User: Which surface of the target does this minibinder cover? The target is a toxin from Pseudomonadota, possibly one domain of it, and the binder has 63 residues.

Target sequence: MTIWRTTNRADLDIAHIYGHGERAFGIEQAERYQAGLFDAFDVLARNPHLAHERQEITPPVRIHPHGVHVIVYAVRDTGILIVRVLHGRQDWERWLS

Starting binder: MSFVEKVKEELKKYKGRNAKIDFLRRKLKEFLRMPNSGPNPFESFMELFALFVKANSLPPDNQ

In silico complex, binder last:
Amino acid sequence: MTIWRTTNRADLDIAHIYGHGERAFGIEQAERYQAGLFDAFDVLARNPHLAHERQEITPPVRIHPHGVHVIVYAVRDTGILIVRVLHGRQDWERWLS
Amino acid sequence: MSFVEKVKEELKKYKGRNAKIDFLRRKLKEFLRMPNSGPNPFESFMELFALFVKANSLPPDNQ
């Protein structure tokens, strides 16, 4: 079974995204975006190699764009681990350093 | 009984981290697609997600 799980930091990212979306765009749009985000996690869990592994990062991770965010994940035996969900302008390059 | 209360009751039936996470992941997706999410959908989502976060913090399964 291919599933996705989240790190504690990813959980905070996801909650922040939902809360910001509700405040900025209202509950309907926040729910729509959040549902799309979870759908993207499902797609990545079914296709773990969809994004190339970034070997320059230790430990290596994969980065997949979704909306205004990027999904940072790693492949695991039974699925994927969502490491972070970062805003595209939050410089995942800083995360690399 | 609210959707969240039903989820809390059913969650008691699951043992271990992986079973709880799998169940809660499905319920989160179900909630977000419901045509009527109840009187306060924002708070309901946050409660459901808190349950998922708590399950994620459980020790690895020993079963």

Model: It covers a helical face running from target Asn8 to Asp42, plus the neighboring strand from Ile3 to Thr7. Aromatic and aliphatic side chains lie among acidic ones here, and the binder meets them mainly with its second and third helices. All structures and outcomes are computed, with each effect taken from a structure prediction model's interface score and none confirmed by experiment.

User: What does p.Phe45Ala do, in the binder's third helix?

Model: Predicted affinity falls. Binder Phe45 lies against target Tyr18, Gln34 and Phe38, whereas the alanine design has no reliable placement on the target. A methyl group probably leaves empty much of the space that the ring fills between those side chains.

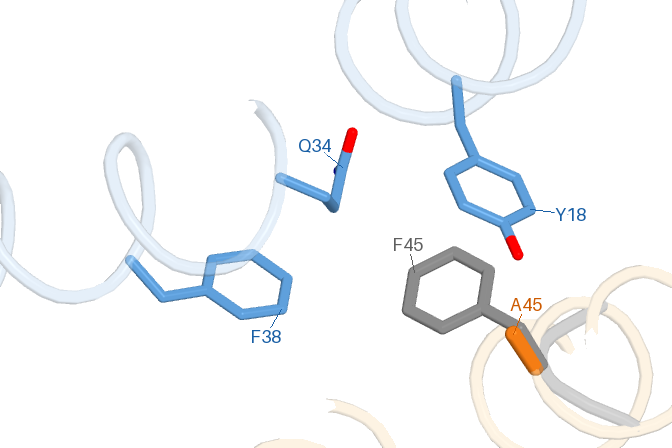
Close-up of p.Phe45Ala laid onto the earlier pose, with the old side chain gray, the new one orange, and target Tyr18, Gln34 and Phe38 blue. Here and below, any dashes link polar atoms that lie close in one sampled model; the description keeps to bonds found in a majority of the models.

User: And p.Phe31Asp, in the second helix?

Model: This design is inferior to the start by the score. Binder Phe31 only grazes target Glu31, yet with aspartate the pose becomes uncertain. So small a contact explains little. Repulsion between the two acids is possible, as is a loss of packing within the binder.

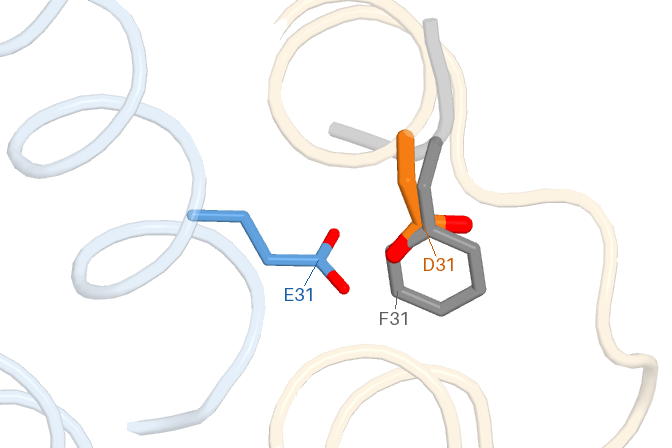
The p.Phe31Asp substitution on the earlier pose, beside target Glu31.

User: How does p.Phe49Leu fare?

Model: It lowers predicted affinity. From the third helix, binder Phe49 touches target Asp11, Ile14 and Phe38, and no dependable arrangement emerges with leucine. Leucine remains hydrophobic, so the reach or flat shape of the ring may be what matters.

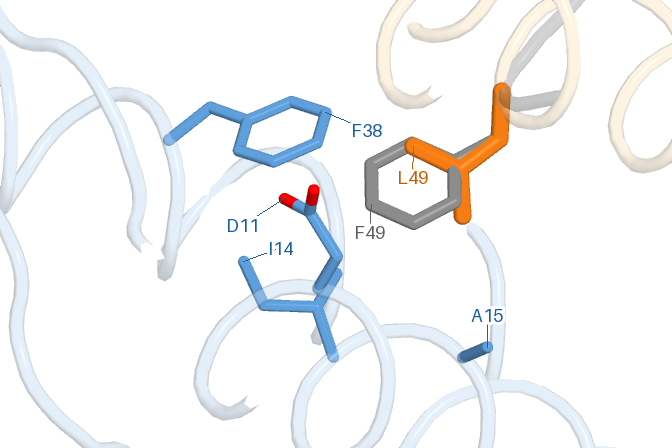
Target Asp11, Ile14, Ala15 and Phe38 around p.Phe49Leu, overlaid on the earlier pose.

User: What about p.Lys29Asn?

Model: By the score, it is inferior. Lys29, in the binder's second helix, forms a salt bridge with target Asp42. The variant cannot be placed with confidence, but a short, neutral asparagine cannot supply that charge pairing, which plausibly accounts for the drop.

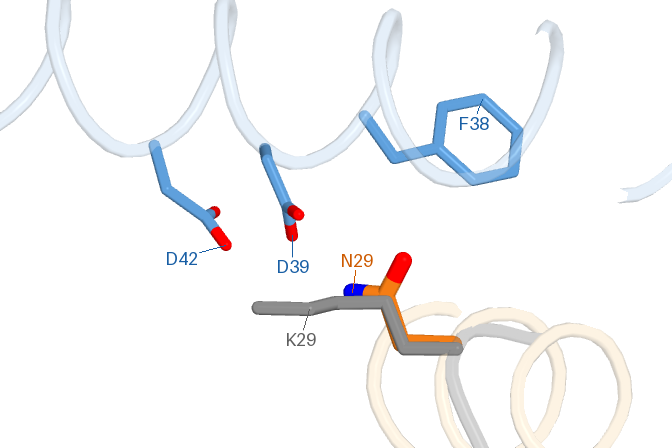
The p.Lys29Asn substitution on the earlier pose, near target Phe38, Asp39 and Asp42.

User: What happens with p.Asn56Tyr, in the third helix?

Model: Predicted affinity falls relative to the start. Binder Asn56 hydrogen bonds to target Thr6, including its backbone, and to Asp11. A small amide can both donate and accept in such a network. Tyrosine is probably too bulky to do the same, although its contacts are unresolved.

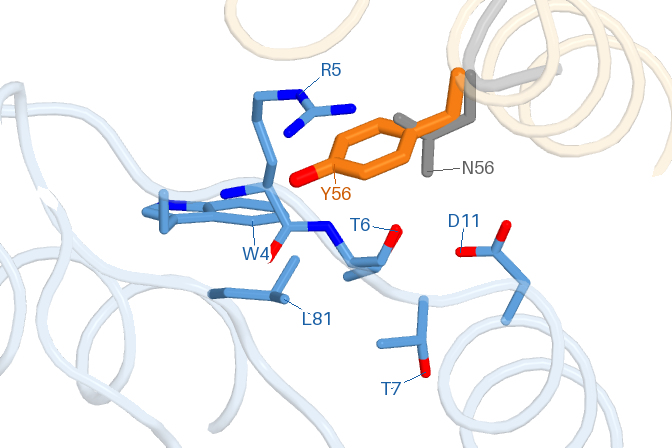
An overlay of p.Asn56Tyr on the earlier pose, with target residues including Trp4, Arg5, Thr6 and Asp11.

User: How does p.Pro41Leu compare?

Model: It is inferior by the score. Binder Pro41 sits early in the third helix and rests against target Ile27, while the leucine design lacks a trustworthy pose. Leucine could also offer a nonpolar contact, so proline may matter for its compact shape or its restraint of the backbone.

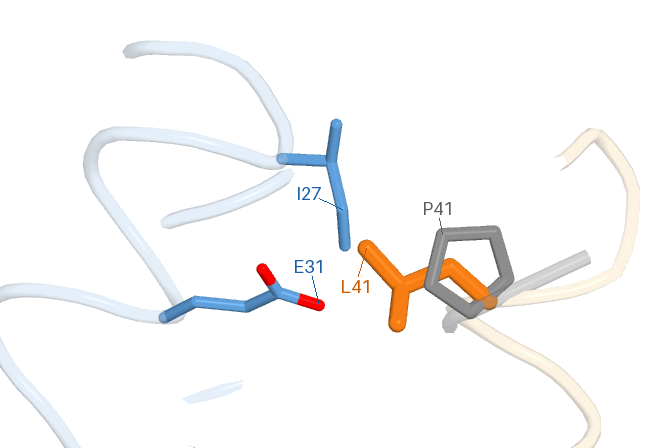
Target Ile27 and Glu31 beside p.Pro41Leu, laid onto the earlier pose.

User: What is the result for p.Asn56His?

Model: Predicted affinity falls, and the binding geometry is left uncertain. Histidine can form hydrogen bonds, but its ring positions donors and acceptors differently from asparagine. It may be unable to satisfy target Thr6 and Asp11 together.

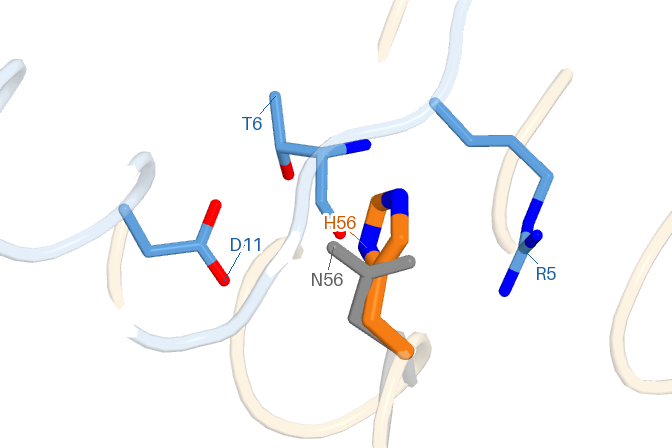
The p.Asn56His substitution on the earlier pose, with target Arg5, Thr6 and Asp11.

User: And p.Met46Ser?

Model: The score rates it inferior. Met46, on the binder's third helix, leans against target Tyr18, and the serine design has no well-defined pose. A long, flexible methionine can mold itself to an aromatic ring, whereas serine is likely too short and polar.

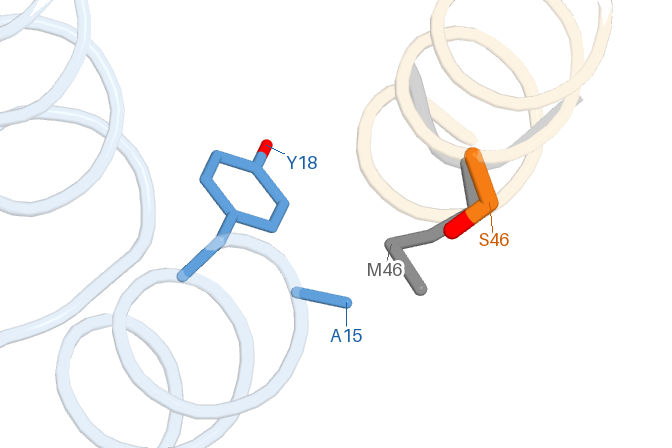
Close-up of p.Met46Ser with target Ala15 and Tyr18.

User: What does p.Asn56Glu give?

Model: A fall in predicted affinity. The asparagine's hydrogen bonds to target Thr6 and Asp11 give way to an uncertain placement. Glutamate is longer, lacks the amide donor and would bring negative charge near target Asp11, any of which could contribute.

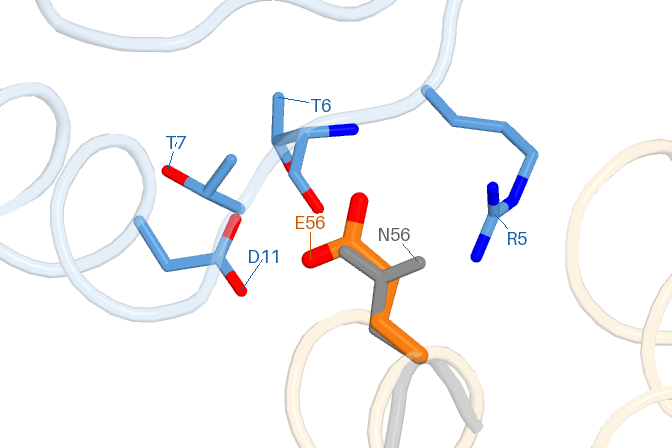
Target Arg5, Thr6, Thr7 and Asp11 around p.Asn56Glu, overlaid on the earlier pose.

User: How does p.Phe49Ile do?

Model: It is inferior to the start by the score, and its contacts cannot be assigned reliably. Isoleucine branches close to the backbone and probably cannot span target Asp11, Ile14 and Phe38 as phenylalanine does. As with leucine, hydrophobic character alone seems insufficient.

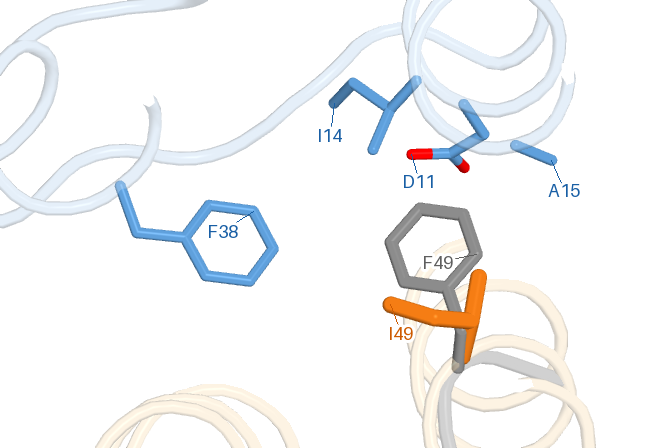
The p.Phe49Ile substitution on the earlier pose, among target Asp11, Ile14, Ala15 and Phe38.

User: And p.Phe49Gln at the same position?

Model: Here too predicted affinity falls, with no settled pose. Glutamine would offer a flexible, polar group to target Ile14 and Phe38. What it shares with leucine and isoleucine is the missing ring, which is the simplest reading of all three results.

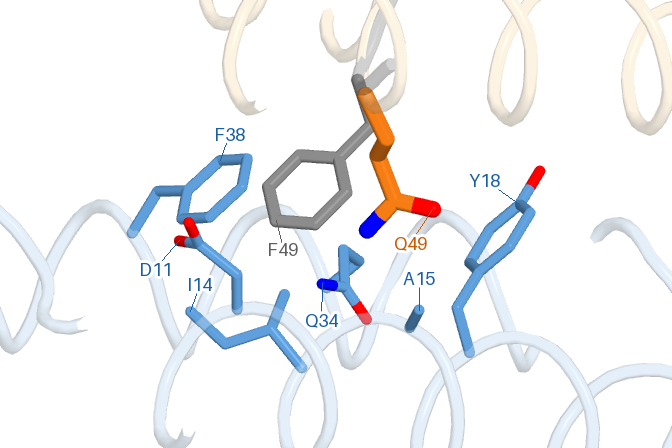
An overlay of p.Phe49Gln on the earlier pose, with target residues including Asp11, Ile14, Tyr18 and Phe38.

User: What comes of p.Phe45Leu?

Model: The design is inferior by the score. Leucine keeps more bulk than alanine, yet it also yields no credible pose. The surface formed by target Tyr18, Gln34 and Phe38 appears to prefer a broad aromatic partner.

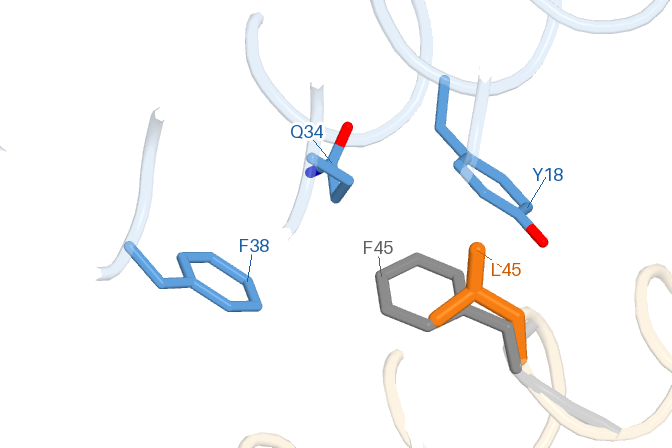
Target Tyr18, Gln34 and Phe38 around p.Phe45Leu, laid onto the earlier pose.

User: What about p.Pro41Glu?

Model: Predicted affinity falls. The proline that meets target Ile27 is gone, and the binder's position is unclear. Glutamate might be repelled by target Glu31, but neutral leucine also loses ground, so losing proline's shape is the likelier common cause.

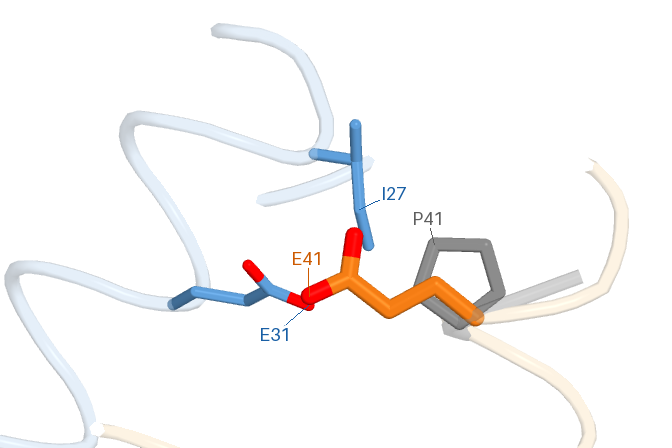
The p.Pro41Glu substitution on the earlier pose, near target Ile27 and Glu31.

User: How does p.Leu32Asn turn out?

Model: It comes out inferior by the score. Leu32, in the binder's second helix, nestles among target Glu31, Gln34, Ala35 and Phe38. Asparagine gives no secure pose. Though similar in size, it is costlier to bury and less suited to a helix, and either may explain the result.

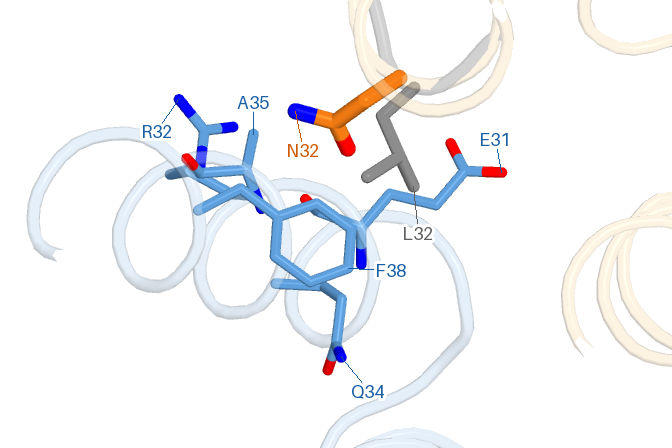
Target Glu31, Arg32, Gln34, Ala35 and Phe38 around p.Leu32Asn, overlaid on the earlier pose.

User: What does p.Met46Phe do?

Model: Predicted affinity stays about level. The binder adopts a different pose, with Phe46 against target Leu12 and Ala15 instead of the Tyr18 that methionine touches. The tie therefore does not show that the two side chains are interchangeable. The start remains the best design so far.

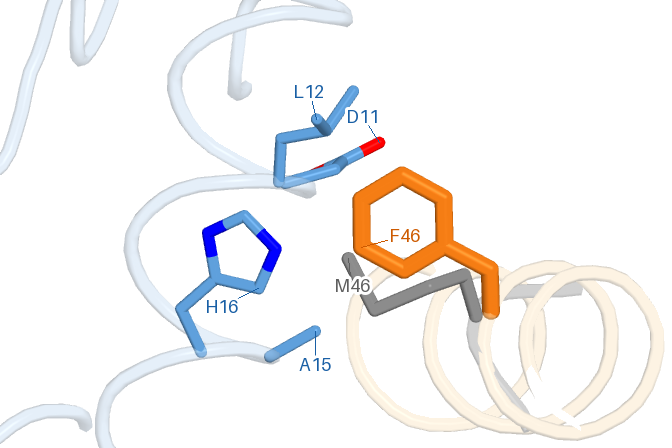
The p.Met46Phe substitution with the old binder laid onto the new pose, showing target Asp11, Leu12, Ala15 and His16.

User: And p.Ser37Lys, in the loop between the binder's second and third helices?

Model: Predicted affinity rises sharply. Binder Ser37 hardly reaches target Glu31, whereas Lys37 lies along it and forms a salt bridge. Lysine's length and positive charge seem well matched to an acid that the loop otherwise leaves almost unused. This becomes the best design so far, and Lys37 is carried forward.

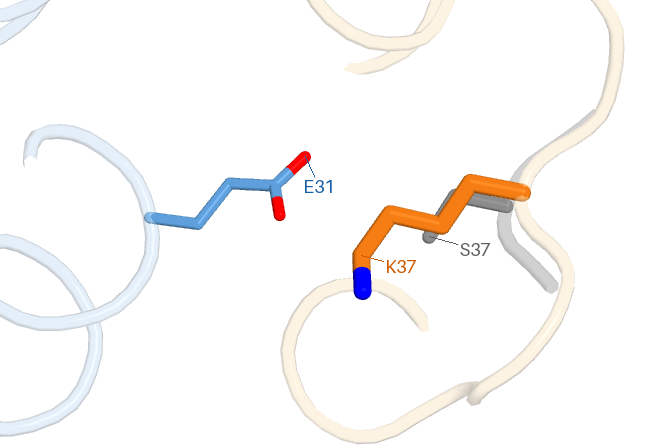
Close-up of p.Ser37Lys with target Glu31.

User: On that background, what does p.Arg25Lys do?

Model: It is superior by the score to the best design so far. In the second helix, binder Arg25 contacts target Ile3 and Trp4 and hydrogen bonds to the Trp4 backbone. Lys25 gives up Ile3, keeps both Trp4 interactions and still sits near the like charge of target Arg5. Meanwhile, binder Asp22 gains a salt bridge with Arg5. The slimmer lysine may leave room for that pairing. Lys25 is kept alongside Lys37.

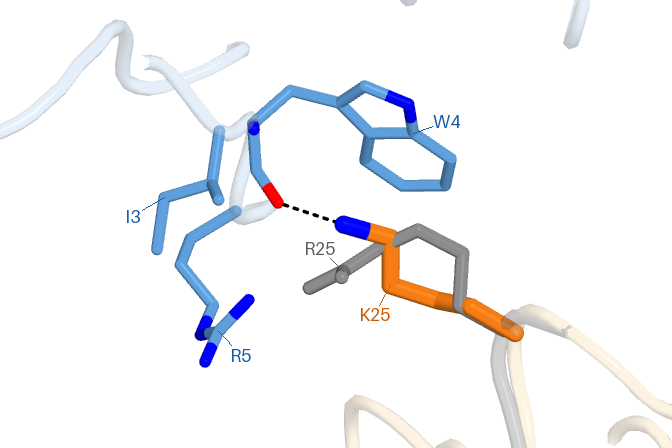
The p.Arg25Lys substitution beside target Ile3, Trp4 and Arg5.

User: With both lysines in place, how does p.Phe42Ile fare?

Model: Predicted affinity falls steeply. Phe42, in the binder's third helix, covers target Tyr18, Gly19, Glu22 and Ile27, while isoleucine reaches only Glu22 and Ile27. Farther away, binder Asn18, Ile21 and Asp22 all lose their contacts with target Arg5. A salt bridge gained between binder Arg33 and target Asp39 does not compensate. Removing the ring may shift how the whole binder sits, and the substitution is not kept.

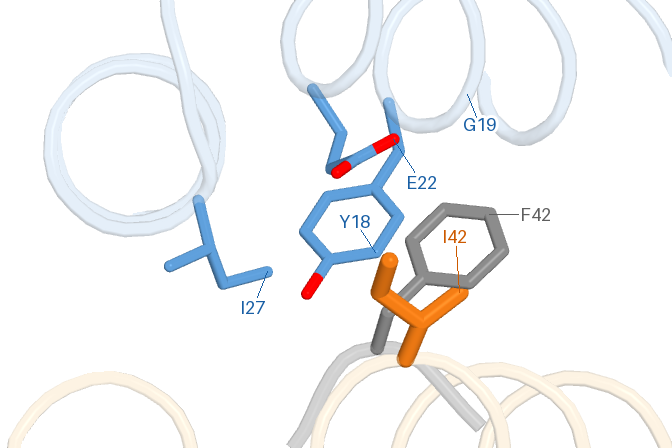
Close-up of p.Phe42Ile with target Tyr18, Gly19, Glu22 and Ile27.

User: And p.Phe42Tyr?

Model: By the score, it is on a par with the best design so far. Tyrosine covers the same target Tyr18, Gly19, Glu22 and Ile27, suggesting that the ring does the work and the hydroxyl adds little. The binder keeps Phe42.

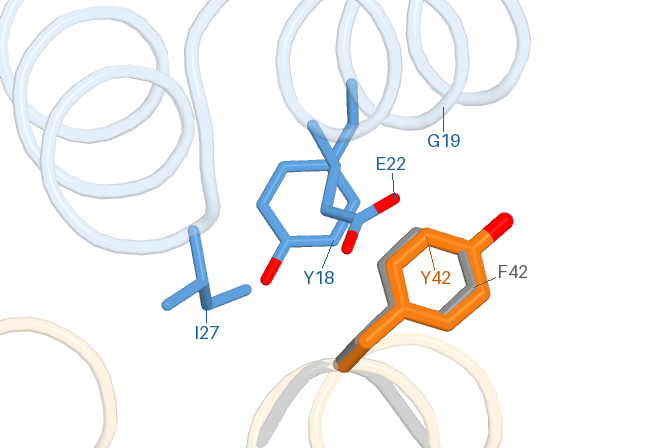
Close-up of p.Phe42Tyr with target Tyr18, Gly19, Glu22 and Ile27.

User: Which design is best overall?

Model: The one carrying p.Arg25Lys + p.Ser37Lys. It is far superior to the start by the score, and its interface is predicted with confidence.

Its sequence is: MSFVEKVKEELKKYKGRNAKIDFLKRKLKEFLRMPNKGPNPFESFMELFALFVKANSLPPDNQ

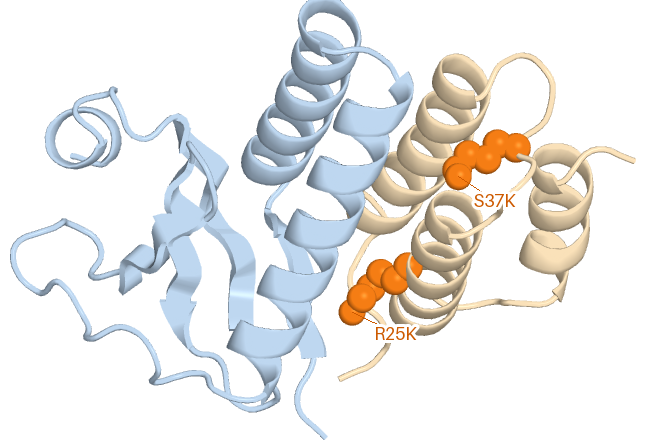
The whole final complex, with the target pale blue, the binder pale orange and the side chains of p.Arg25Lys + p.Ser37Lys as orange spheres.

User: What does this target want from a binder?

Model: The predictions favor a nonpolar center over target Ile14, Tyr18, Ile27 and Phe38. On the binder, that means phenylalanine at 45 and 49, phenylalanine or tyrosine at 42, leucine at 32 and proline at 41. Methionine suits position 46, where phenylalanine matches it only in another pose.

Around that center, they favor well-fitted polar partners: binder Asn56 for target Thr6 and Asp11, binder Lys29 for target Asp42, and binder Lys37 for target Glu31. At the strand, they prefer binder Lys25 against target Trp4, with binder Asp22 pairing with target Arg5.

They disfavor trading the central rings for aliphatic or polar groups, placing small polar residues at binder positions 32 or 46, and putting aspartate at 31. The same goes for replacing Pro41, removing the charge at 29 or enlarging Asn56. Most of those variants lack a reliable pose, so the computed preferences are firmer than the structural reasons offered for them.